Designing a Minibinder for the Glycine Cleavage System H Protein from Musca

The target is the glycine cleavage system H protein from Musca.

Target sequence: MVVIVKFARALQQSQRIFQAAKHLQNVRQFSVSTLLNAERRYTEKHEWVSVDGPSASVGISKYAQEALGDVVFAQLPEPGTAFKQGDECGALESVKAASEVYCPVSGEVTEKNSKVEDTPGLINTHTYTDGWLFKIKLSNPAELDKLMSEEQYNKYLEESDH

Starting binder sequence: DEEALFIRAMRRYFARQGRLYAKAKSPQKKRSILEEMERGAPRGLRLLAQIRAKARARRRRSQ

This is the structural model for those sequences.
């Protein structure tokens, strides 16, 4: 490791050294799924969070939108609104039911998805892509560690009665 | 059918907002609920208009 670093040129070798360090130090990862999928974190109330730097996108899970049915109206938080983890931050209405959305992390809303407000069915058809609800700037990134990974969430669904 | 289901969902939403308004104790929270409803009402009308336009577009009265 150390010898390789001394051998490497900063430009060309940094990429190779970075990969080697990941393997040796604790790339424990890994997780191939971490490399292939956006790593989403989940709440017990079926919200998901996808982090991109200091910001995160928030939506509801595939399980939640299947249970809710076709969404016909969405009330989303306005940019500039601050929430604490667990605060009610929005509402979804379907043909058969209503569901509140609880903010999965503390922060300030930076963007709401106006496409979802205009076409709520995107929540059903593009759940993890264009169907996000809002973006939030994290005020307490440590809260992410308390959320479930996708594997933990799938186990939670299996243990829950339907 | 689609219109009737949408109207039912909107009535459910605004009825719930009305209950939250009645329960709210602070004038500040009451104003927040009203502001939400003021944003939601025109969106609901726009979505209803889209549902009606889709029904008209499927119409066959073009003959």
């Amino acid at each position: 490791m150390v010898v390789i670093v001394k051998f490497a040129r900063a430009l060309q070798q940094s990429q190779r050294i970075f990969q080697a360090a990941k393997h040796l130090q604790n790339v424990r990862q890994f997780s191939v799924s971490t490399l292939l999928n956006a790593e989403r974190r989940y709440t017990e109330k079926h919200e998901w969070v996808s982090v991109d730097g200091p910001s995160a996108s928030v939506g509801i899970s595939k399980y939640a939108q299947e249970a809710l049915g076709d969404v016909v109206f969405a009330q989303l938080p306005e940019p500039g609104t601050a929430f604490k983890q667990g605060d009610e931050c929005g509402a979804l209405e379907s043909v058969k039911a209503a569901s509140e959305v609880y903010c999965p992390v503390s922060g300030e809303v930076t963007e709401k998805n106006s496409k979802v407000e205009d076409t709520p069915g995107l929540i059903n058809t593009h759940t993890y892509t264009d169907g996000w609800l809002f973006k939030i700037k994290l005020s307490n990134p440590a809260e992410l560690d308390k959320l479930m990974s996708e594997e933990q969430y799938n186990k939670y669904l299996e243990e829950s009665d339907h | 059918d689609e219109e009737a289901l949408f109207i039912r969902a909107m009535r459910r939403y605004f009825a719930r907002q009305g209950r939250l308004y009645a329960k709210a104790k602070s004038p500040q929270k009451k104003r927040s609920i009203l502001e939400e409803m003021e944003r939601g009402a025109p969106r609901g009308l726009r979505l209803l208009a889209q549902i009606r336009a889709k029904a008209r577009a499927r119409r066959r009265r073009s003959q």

Every structure and every binding effect described here is computed, not measured; however plausible, they remain predictions.

1. What happens if the starting binder takes R11→Q + L45→E, so that helix 1 loses a positive charge and helix 2 swaps a greasy side chain for an acidic one? Prediction: the pair is computed to be favorable, a plain gain, and both mutations are carried into the new baseline. The starting binder has no well-defined placement on the target, so there are no old contacts to compare. In the new model neither Q11 nor E45 holds a lasting contact with the target, so the contacts do not explain the gain.

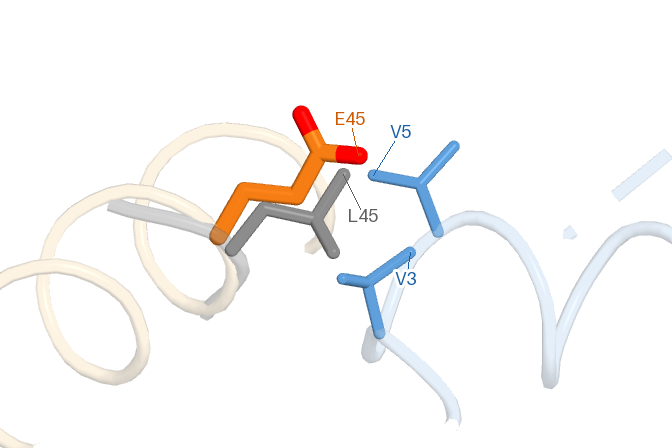
L45→E on the binder, with the old side chain in gray, the new one in orange and target residues V3 and V5 in blue. Only one of the repeated predictions is pictured each time, with dashes for its possible hydrogen bonds; the text goes by what most predictions agree on, which may be fewer bonds.

2. Can the baseline accept Y13→L in helix 1 together with R43→K in helix 2? Prediction: this design is strongly unfavorable, and the baseline stays as it was. In the baseline, binder Y13 packs against target F73, Q75 and E93. Binder R43 packs on F73 and E117, forms a salt bridge with E117, and hydrogen-bonds to the backbone of A74, though it also lies near the like-charged K112. The variant yields no dependable placement, so all of this is lost. Leucine lacks tyrosine's aromatic ring and hydroxyl, which may matter here, but the pair does not separate the two effects.

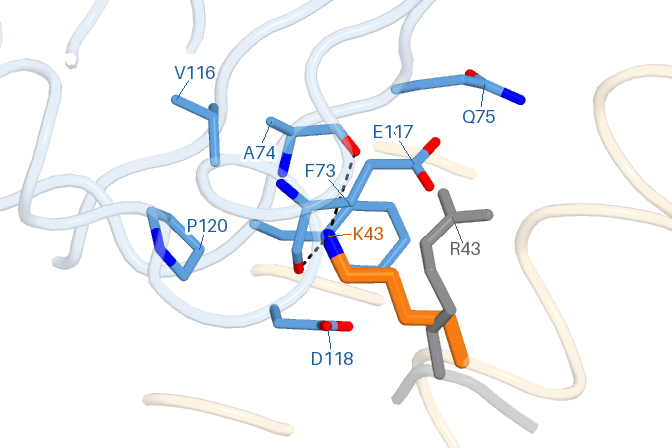
R43→K on the binder, with target residues F73, A74, Q75, E117 and D118 among those drawn.

3. Helix 1 now changes at two places, A9→M + Q17→E: one side chain grows, the other gains a negative charge. Does the baseline tolerate it? Prediction: the two together are harmful, by a wide margin, and neither is kept. Binder A9 makes only light contact with target V72, E93 and S94, while binder Q17 hydrogen-bonds to target Q75. With the mutations, the model cannot settle on one arrangement. Methionine is much larger than alanine and may crowd a close approach, although Q17→E could equally be responsible.

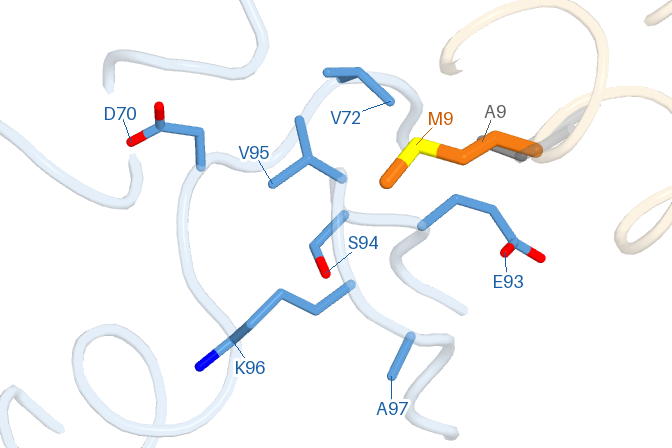
A9→M laid onto the baseline's pose, with target residues V72, E93, S94 and V95 among those drawn.

4. Suppose two polar side chains become greasy ones: Q17→L in helix 1 and R43→I in helix 2. Better or worse? Prediction: a large loss, and the baseline is unchanged. Q17 gives up its hydrogen bond to target Q75, and R43 gives up its salt bridge with E117, its packing on F73 and E117, and its hydrogen bond to the A74 backbone. No trustworthy pose replaces them. A likely reason is that neither leucine nor isoleucine has a side chain able to form hydrogen bonds or salt bridges.

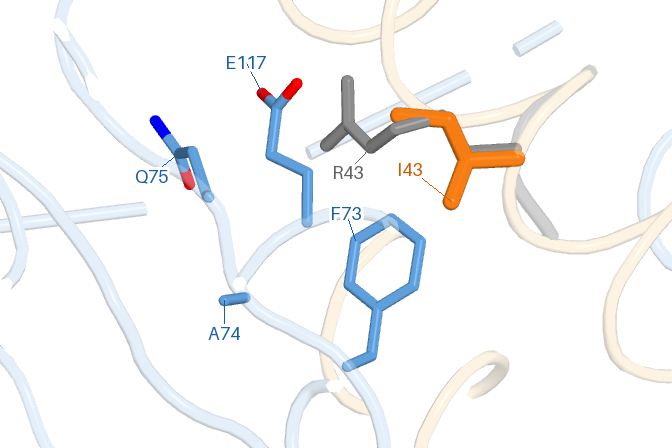
R43→I laid onto the baseline's pose, with target residues F73, A74, Q75 and E117.

5. How does the baseline respond to two modest changes, M10→V in helix 1 and E45→D in helix 2, the second keeping its negative charge? Prediction: the pair is computed to destabilize the complex severely, and it is dropped. Binder M10 packs on target F73, whereas E45 has no lasting target contact to lose. The variant has no well-supported binding mode. Valine is shorter than methionine and may not fill the space beside F73; this is an inference, since the two mutations were not tested apart.

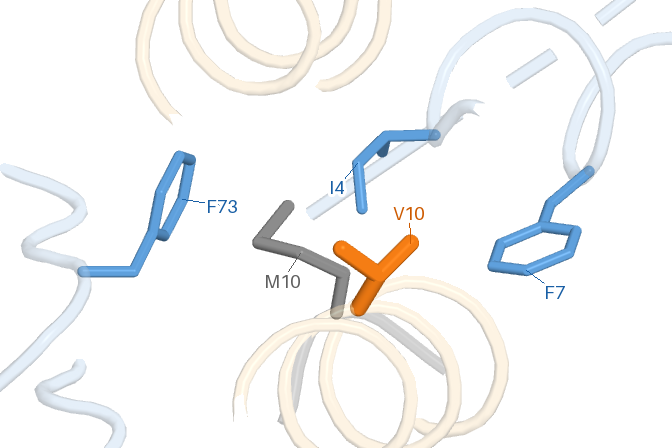
M10→V laid onto the baseline's pose, with target residues I4, F7 and F73.

6. What if F6→E puts a charge in helix 1 while L47→A trims a side chain in helix 2? Prediction: binding is impaired, and heavily; the baseline stands. Binder F6 packs on target V72, and L47 lightly brushes V72, F73, E117, D118 and P120. The mutated binder no longer finds a definite place on the target. A charged glutamate is a poor partner for the hydrophobic V72, which probably contributes, though the smaller alanine may also play a part.

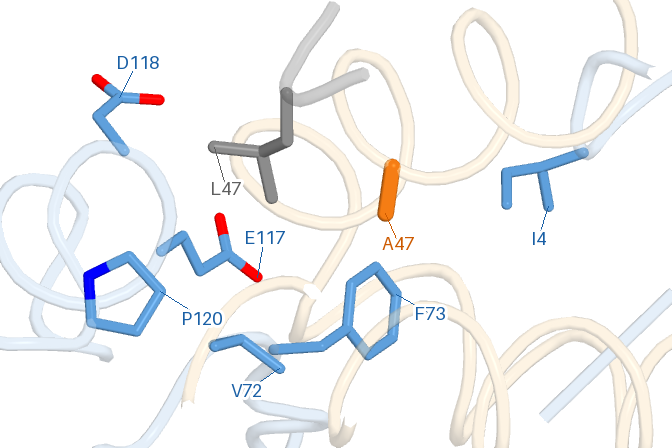
L47→A laid onto the baseline's pose, with target residues V72, F73, E117, D118 and P120 among those drawn.

7. Three mutations arrive together in helix 2: Q28→S + P42→V + R43→K. Is the lysine, already seen in an earlier design, any more welcome in this company? Prediction: a large gain, and all three enter the new baseline. Neither S28 nor V42 holds the target, and nor did the residues they replace. Binder K43 keeps its packing on F73 and E117 and its salt bridge with E117, exchanges the hydrogen bond to the A74 backbone for one to Q75, and is no longer listed close to K112. The pose also shifts: Y13 now packs on A91 as well, and the backbone of E36 hydrogen-bonds to Q75. Relief from the like charge of K112 may help, but the gain belongs to the trio.

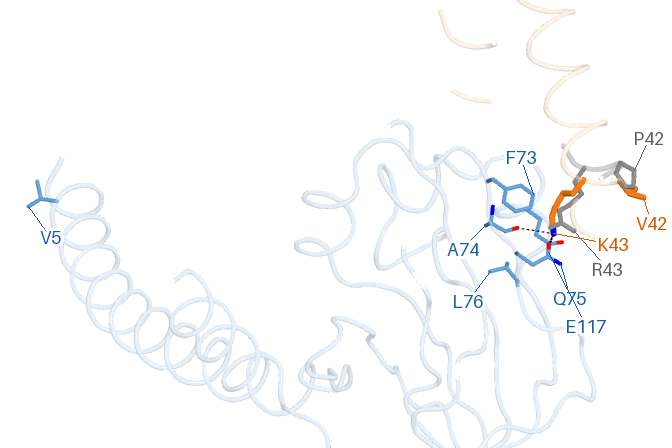
R43→K and P42→V on the binder, with target residues F73, A74, Q75 and E117 among those drawn.

8. In helix 1, can L5→V and Y13→P replace a leucine and a tyrosine? Prediction: the combination is very harmful to the modelled complex, and it is not adopted. Binder L5 packs on target V95, and Y13 packs on F73, Q75, A91 and E93. Afterward the model offers no reliable interface. Proline tends to disrupt helices and has no aromatic ring, so it is the likelier culprit, but the smaller valine cannot be cleared.

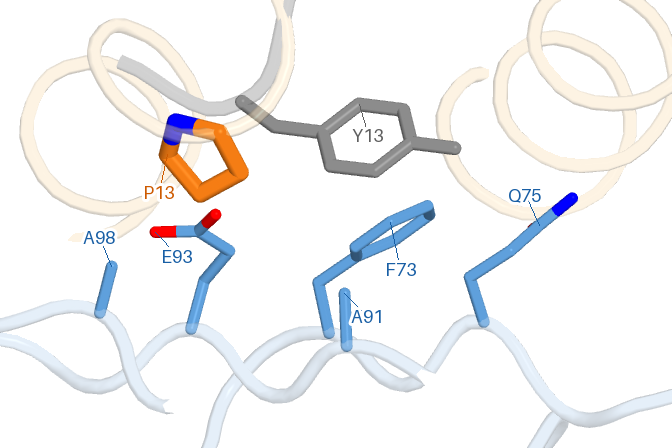
Y13→P laid onto the baseline's pose, with target residues F73, Q75, A91 and E93 among those drawn.

9. Would Y13→R, a long and charged side chain, do the tyrosine's job if E36→H is made at the same time? Prediction: no; a large loss is computed, and the baseline holds. Y13's packing on target F73, Q75, A91 and E93 disappears along with the backbone hydrogen bond from binder residue 36 to Q75, because the binder has no settled position. Arginine could in principle pair with E93, but it lacks the aromatic ring, which may be what this mixed surface rewards.

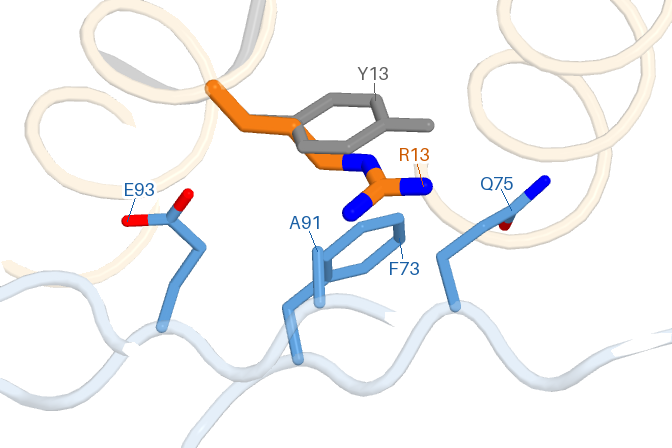
Y13→R laid onto the baseline's pose, with target residues F73, Q75, A91 and E93.

10. Two arginines now go: R12→L in helix 1 and R46→Y in helix 2. Does the baseline need them? Prediction: removing both is strongly unfavorable, so both arginines stay. Binder R12 forms a salt bridge with target E93, hydrogen-bonds to the backbone of S94 and A97, and packs on A97 and A98. R46 merely grazes D118. The variant's placement is too uncertain to read. Leucine cannot pair with E93, which makes the change at position 12 the probable main cost.

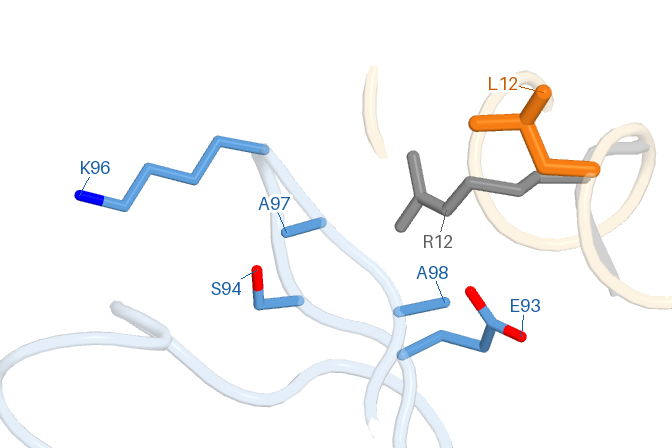
R12→L laid onto the baseline's pose, with target residues E93, S94, K96, A97 and A98.

11. Is a branched side chain at position 12 any different, when R12→I comes with the bulkier L5→F? Prediction: binding is again badly impaired, and the baseline remains. What is at stake is L5's packing on target V95 and R12's contacts with E93, S94, A97 and A98; none survives in a dependable pose. Like leucine, isoleucine carries no charge for E93. The larger phenylalanine may also fit poorly, and the pair leaves that open.

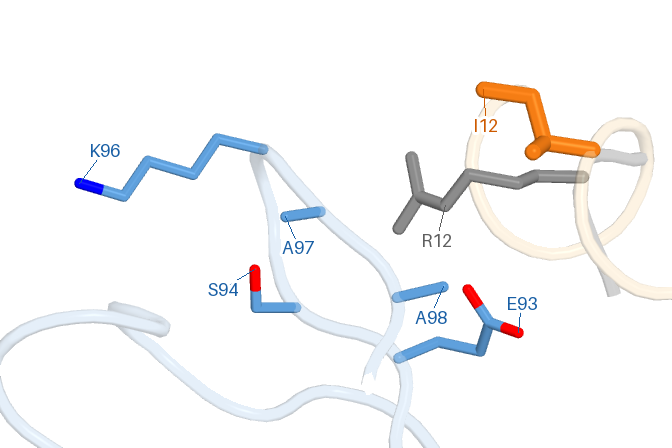
R12→I laid onto the baseline's pose, with target residues E93, S94, K96, A97 and A98.

12. What do F6→H in helix 1 and K43→R in helix 2 do together, one ring traded for a more polar ring and one positive charge for another? Prediction: a severe loss, and neither mutation is kept. Binder F6 packs on target V72; K43 packs on F73 and E117, hydrogen-bonds to Q75 and forms a salt bridge with E117. The new model commits to no pose. Histidine is more polar than phenylalanine and so suits V72 less well, a reasonable but unisolated explanation.

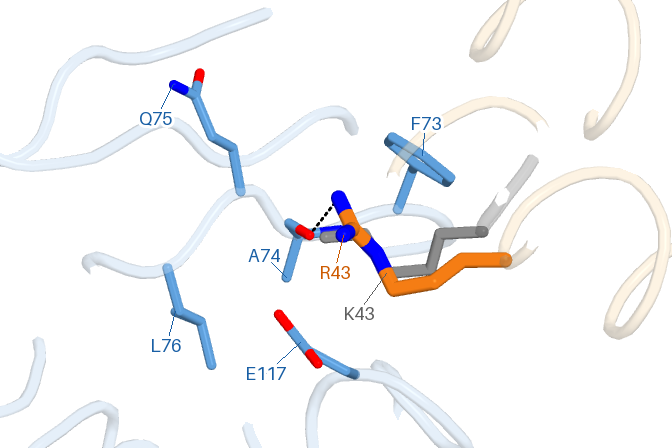
K43→R on the binder, with target residues F73, A74, Q75, L76 and E117.

13. Perhaps a gentler change at position 6 fares better: F6→Y + R31→A + K43→R. Does it? Prediction: the trio is computed to destabilize the complex strongly, and the baseline is retained. R31 has no lasting target contact, so the contacts at risk are F6 on target V72 and K43 with F73, Q75 and E117. They vanish with the defined pose. Tyrosine keeps the ring but adds a polar hydroxyl, which may be unwelcome beside V72.

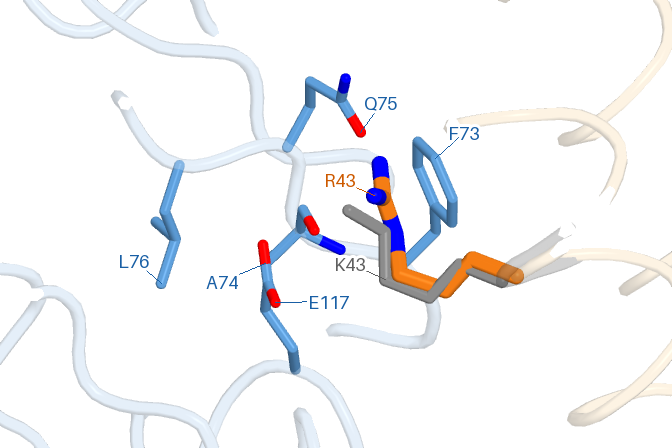
K43→R laid onto the baseline's pose, with target residues F73, A74, Q75, L76 and E117.

14. If K43→R is instead paired with R46→K, so that every charge in helix 2 is preserved, is the exchange harmless? Prediction: not quite; it is unfavorable, a plain loss rather than a collapse, and the baseline keeps K43 and R46. The complex stays well defined. Binder R43 still packs on target F73 and E117 and keeps the E117 salt bridge, but it loses the hydrogen bond to Q75 and again lies near K112. K46 touches D118 as lightly as R46 did. The shifted pose also loses Y13's packing on A91 and E36's backbone hydrogen bond to Q75. Renewed repulsion from K112 may contribute.

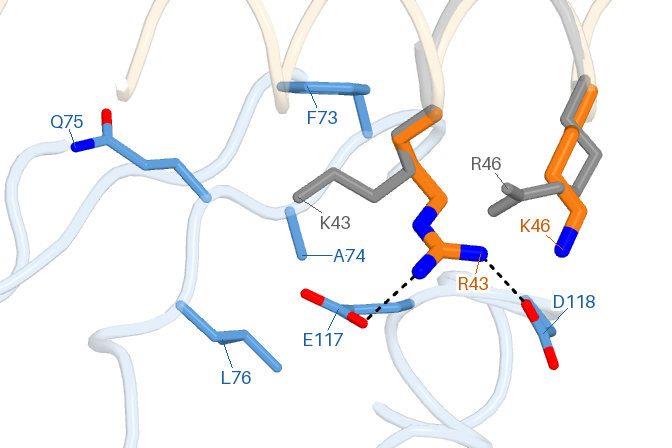
K43→R and R46→K on the binder, with target residues F73, Q75, E117 and D118 among those drawn.

15. How about F6→Y with R39→T, which removes a positive charge from helix 2? Prediction: very harmful, and both are discarded. Binder F6 packs on target V72, while R39 packs on E78 and forms a salt bridge with it. The variant has no convincing interface. Threonine carries no charge to pair with E78, a plausible cause, but F6→Y is present too.

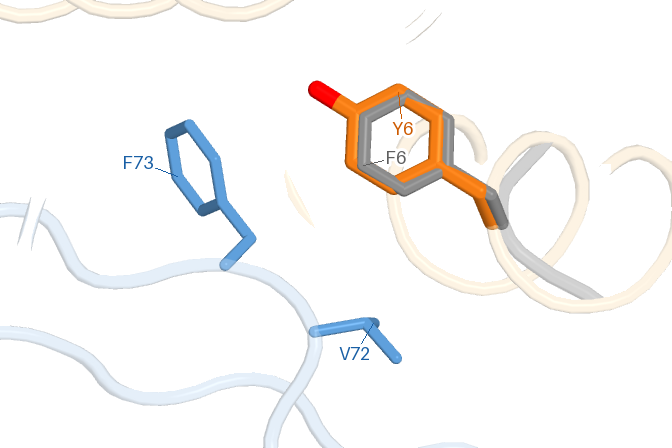
F6→Y laid onto the baseline's pose, with target residues V72 and F73.

16. Now L20→K adds a positive charge near the end of helix 1, and E36→D shortens an acidic side chain in helix 2. Gain or loss? Prediction: the pair is expected to improve binding, a plain gain, and both join the baseline. L20 had no lasting target contact; K20 packs on target E88 and E100 and forms salt bridges with both. The backbone of D36 keeps the hydrogen bond to Q75. Nearby, binder R16 gives up its salt bridge with E88 and its packing on E100 for a salt bridge with E93 and packing on A98, and L47 now packs on D118. Placing a positive charge beside two glutamates is the likely benefit, though E36→D is not tested alone.

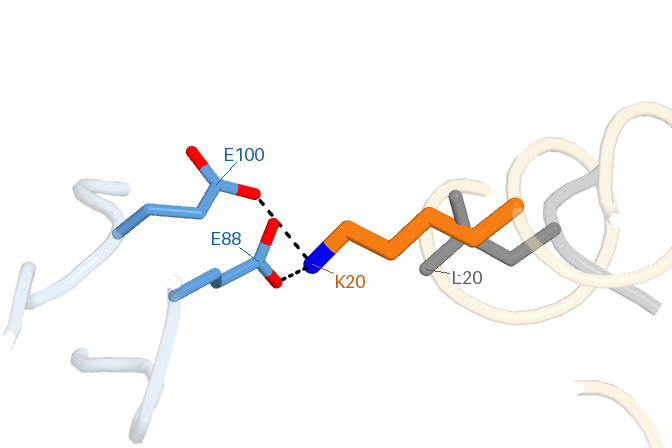
L20→K on the binder, with target residues E88 and E100.

17. Can helix 1 become more polar through L5→S + M10→E? Prediction: a large loss, leaving the baseline in place. Binder L5 packs on target V95 and M10 on F73, and neither contact remains in a pose worth trusting. Serine is small and polar, and glutamate is charged, so both are probably poor matches for these hydrophobic neighbors.

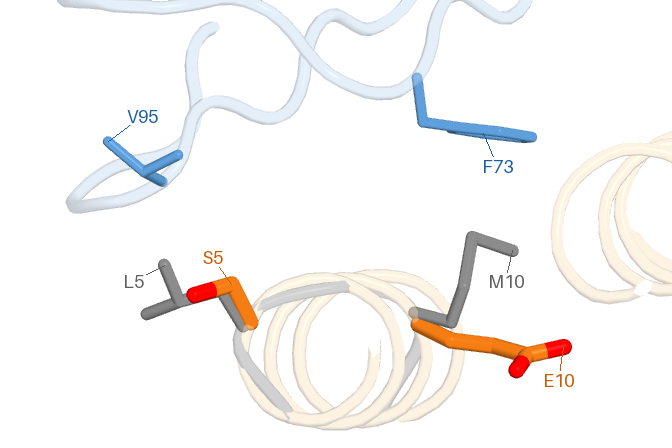
M10→E and L5→S laid onto the baseline's pose, with target residues F73 and V95.

18. Does an aromatic side chain serve at position 12, if R12→Y is combined with D36→T? Prediction: no, the pair is strongly unfavorable and is rejected, even though the complex keeps a defined pose. Y12 holds no lasting target contact, so the salt bridge with target E93, the hydrogen bonds to the S94 and A97 backbone, and the packing on A97 and A98 are all gone. T36 packs on Q75 but loses the backbone hydrogen bond. Elsewhere K43 swaps its hydrogen bond to Q75 for a salt bridge with D118, and L47 moves from D118 to P120. Tyrosine's lack of positive charge is the simplest explanation.

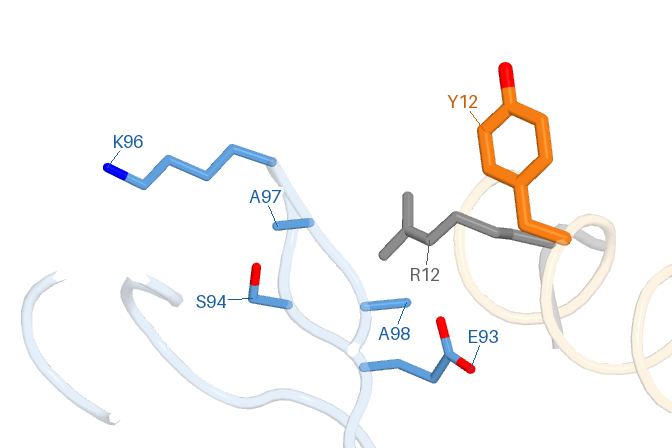
R12→Y on the binder, with target residues E93, S94, K96, A97 and A98.

19. Last question: what if Y13→V shrinks the tyrosine in helix 1 while R39→N neutralizes the arginine in helix 2? Prediction: the loss is large, and the baseline is unchanged. Binder Y13 packs on target F73, Q75, A91 and E93 and hydrogen-bonds to Q75; R39 packs on E78 and pairs with its charge. The variant gives no firm placement. Valine has neither ring nor hydroxyl, and asparagine has no charge, so either change could be costly.

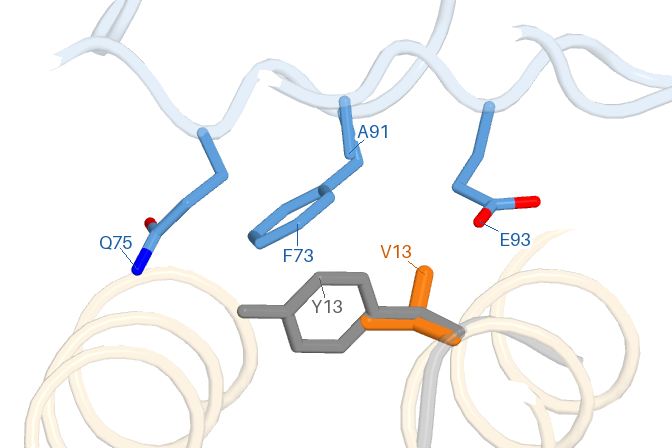
Y13→V laid onto the baseline's pose, with target residues F73, Q75, A91 and E93.

The overall best is the design from paragraph 16. It carries R11→Q, L20→K, Q28→S, E36→D, P42→V, R43→K and L45→E, and is predicted to bind far better than the starting binder.

Final binder sequence: DEEALFIRAMQRYFARQGRKYAKAKSPSKKRSILEDMERGAVKGERLLAQIRAKARARRRRSQ

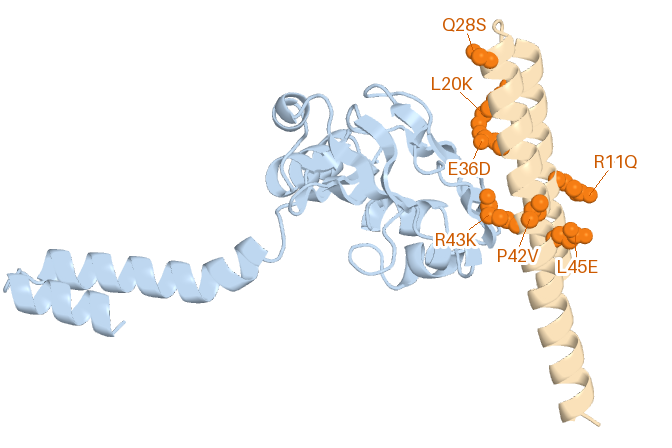
The whole final complex, with the target in pale blue, the binder in pale orange, and the side chains that differ from the start as orange spheres.

What does this target want from a binder? The predictions favor a helix 1 that combines a hydrophobic face with well-placed positive charges. L5, F6 and M10 meet target V95, V72 and F73. Every replacement tried at these positions accompanies a large predicted loss, even F6→Y, so the advice is to keep them hydrophobic and close to their present size. Each was changed alongside something else, so the cost of any one is uncertain.

Y13 sits among F73, Q75, A91 and E93, where the predictions favor an aromatic side chain that can also hydrogen-bond; leucine, proline, arginine and valine all appear in failing pairs. R12 answers E93, and leucine, isoleucine and tyrosine do not replace it. R16 and K20 extend the positive charge toward E88, E93 and E100.

In helix 2, the predictions favor a positive charge at position 39 for E78 and lysine at position 43 for E117 and Q75. Arginine at 43 keeps the salt bridge but comes close to K112. At position 36, an acidic residue accompanies the backbone hydrogen bond to Q75, and aspartate is accepted as readily as glutamate. L47 adds packing near D118.

What the predictions warn against is polar or charged side chains facing V72, F73 and V95, loss of positive charge facing the target's glutamates, and proline within helix 1. The gains linked to positions 11, 28, 42 and 45 have no direct contact to explain them, so they offer no firm rule.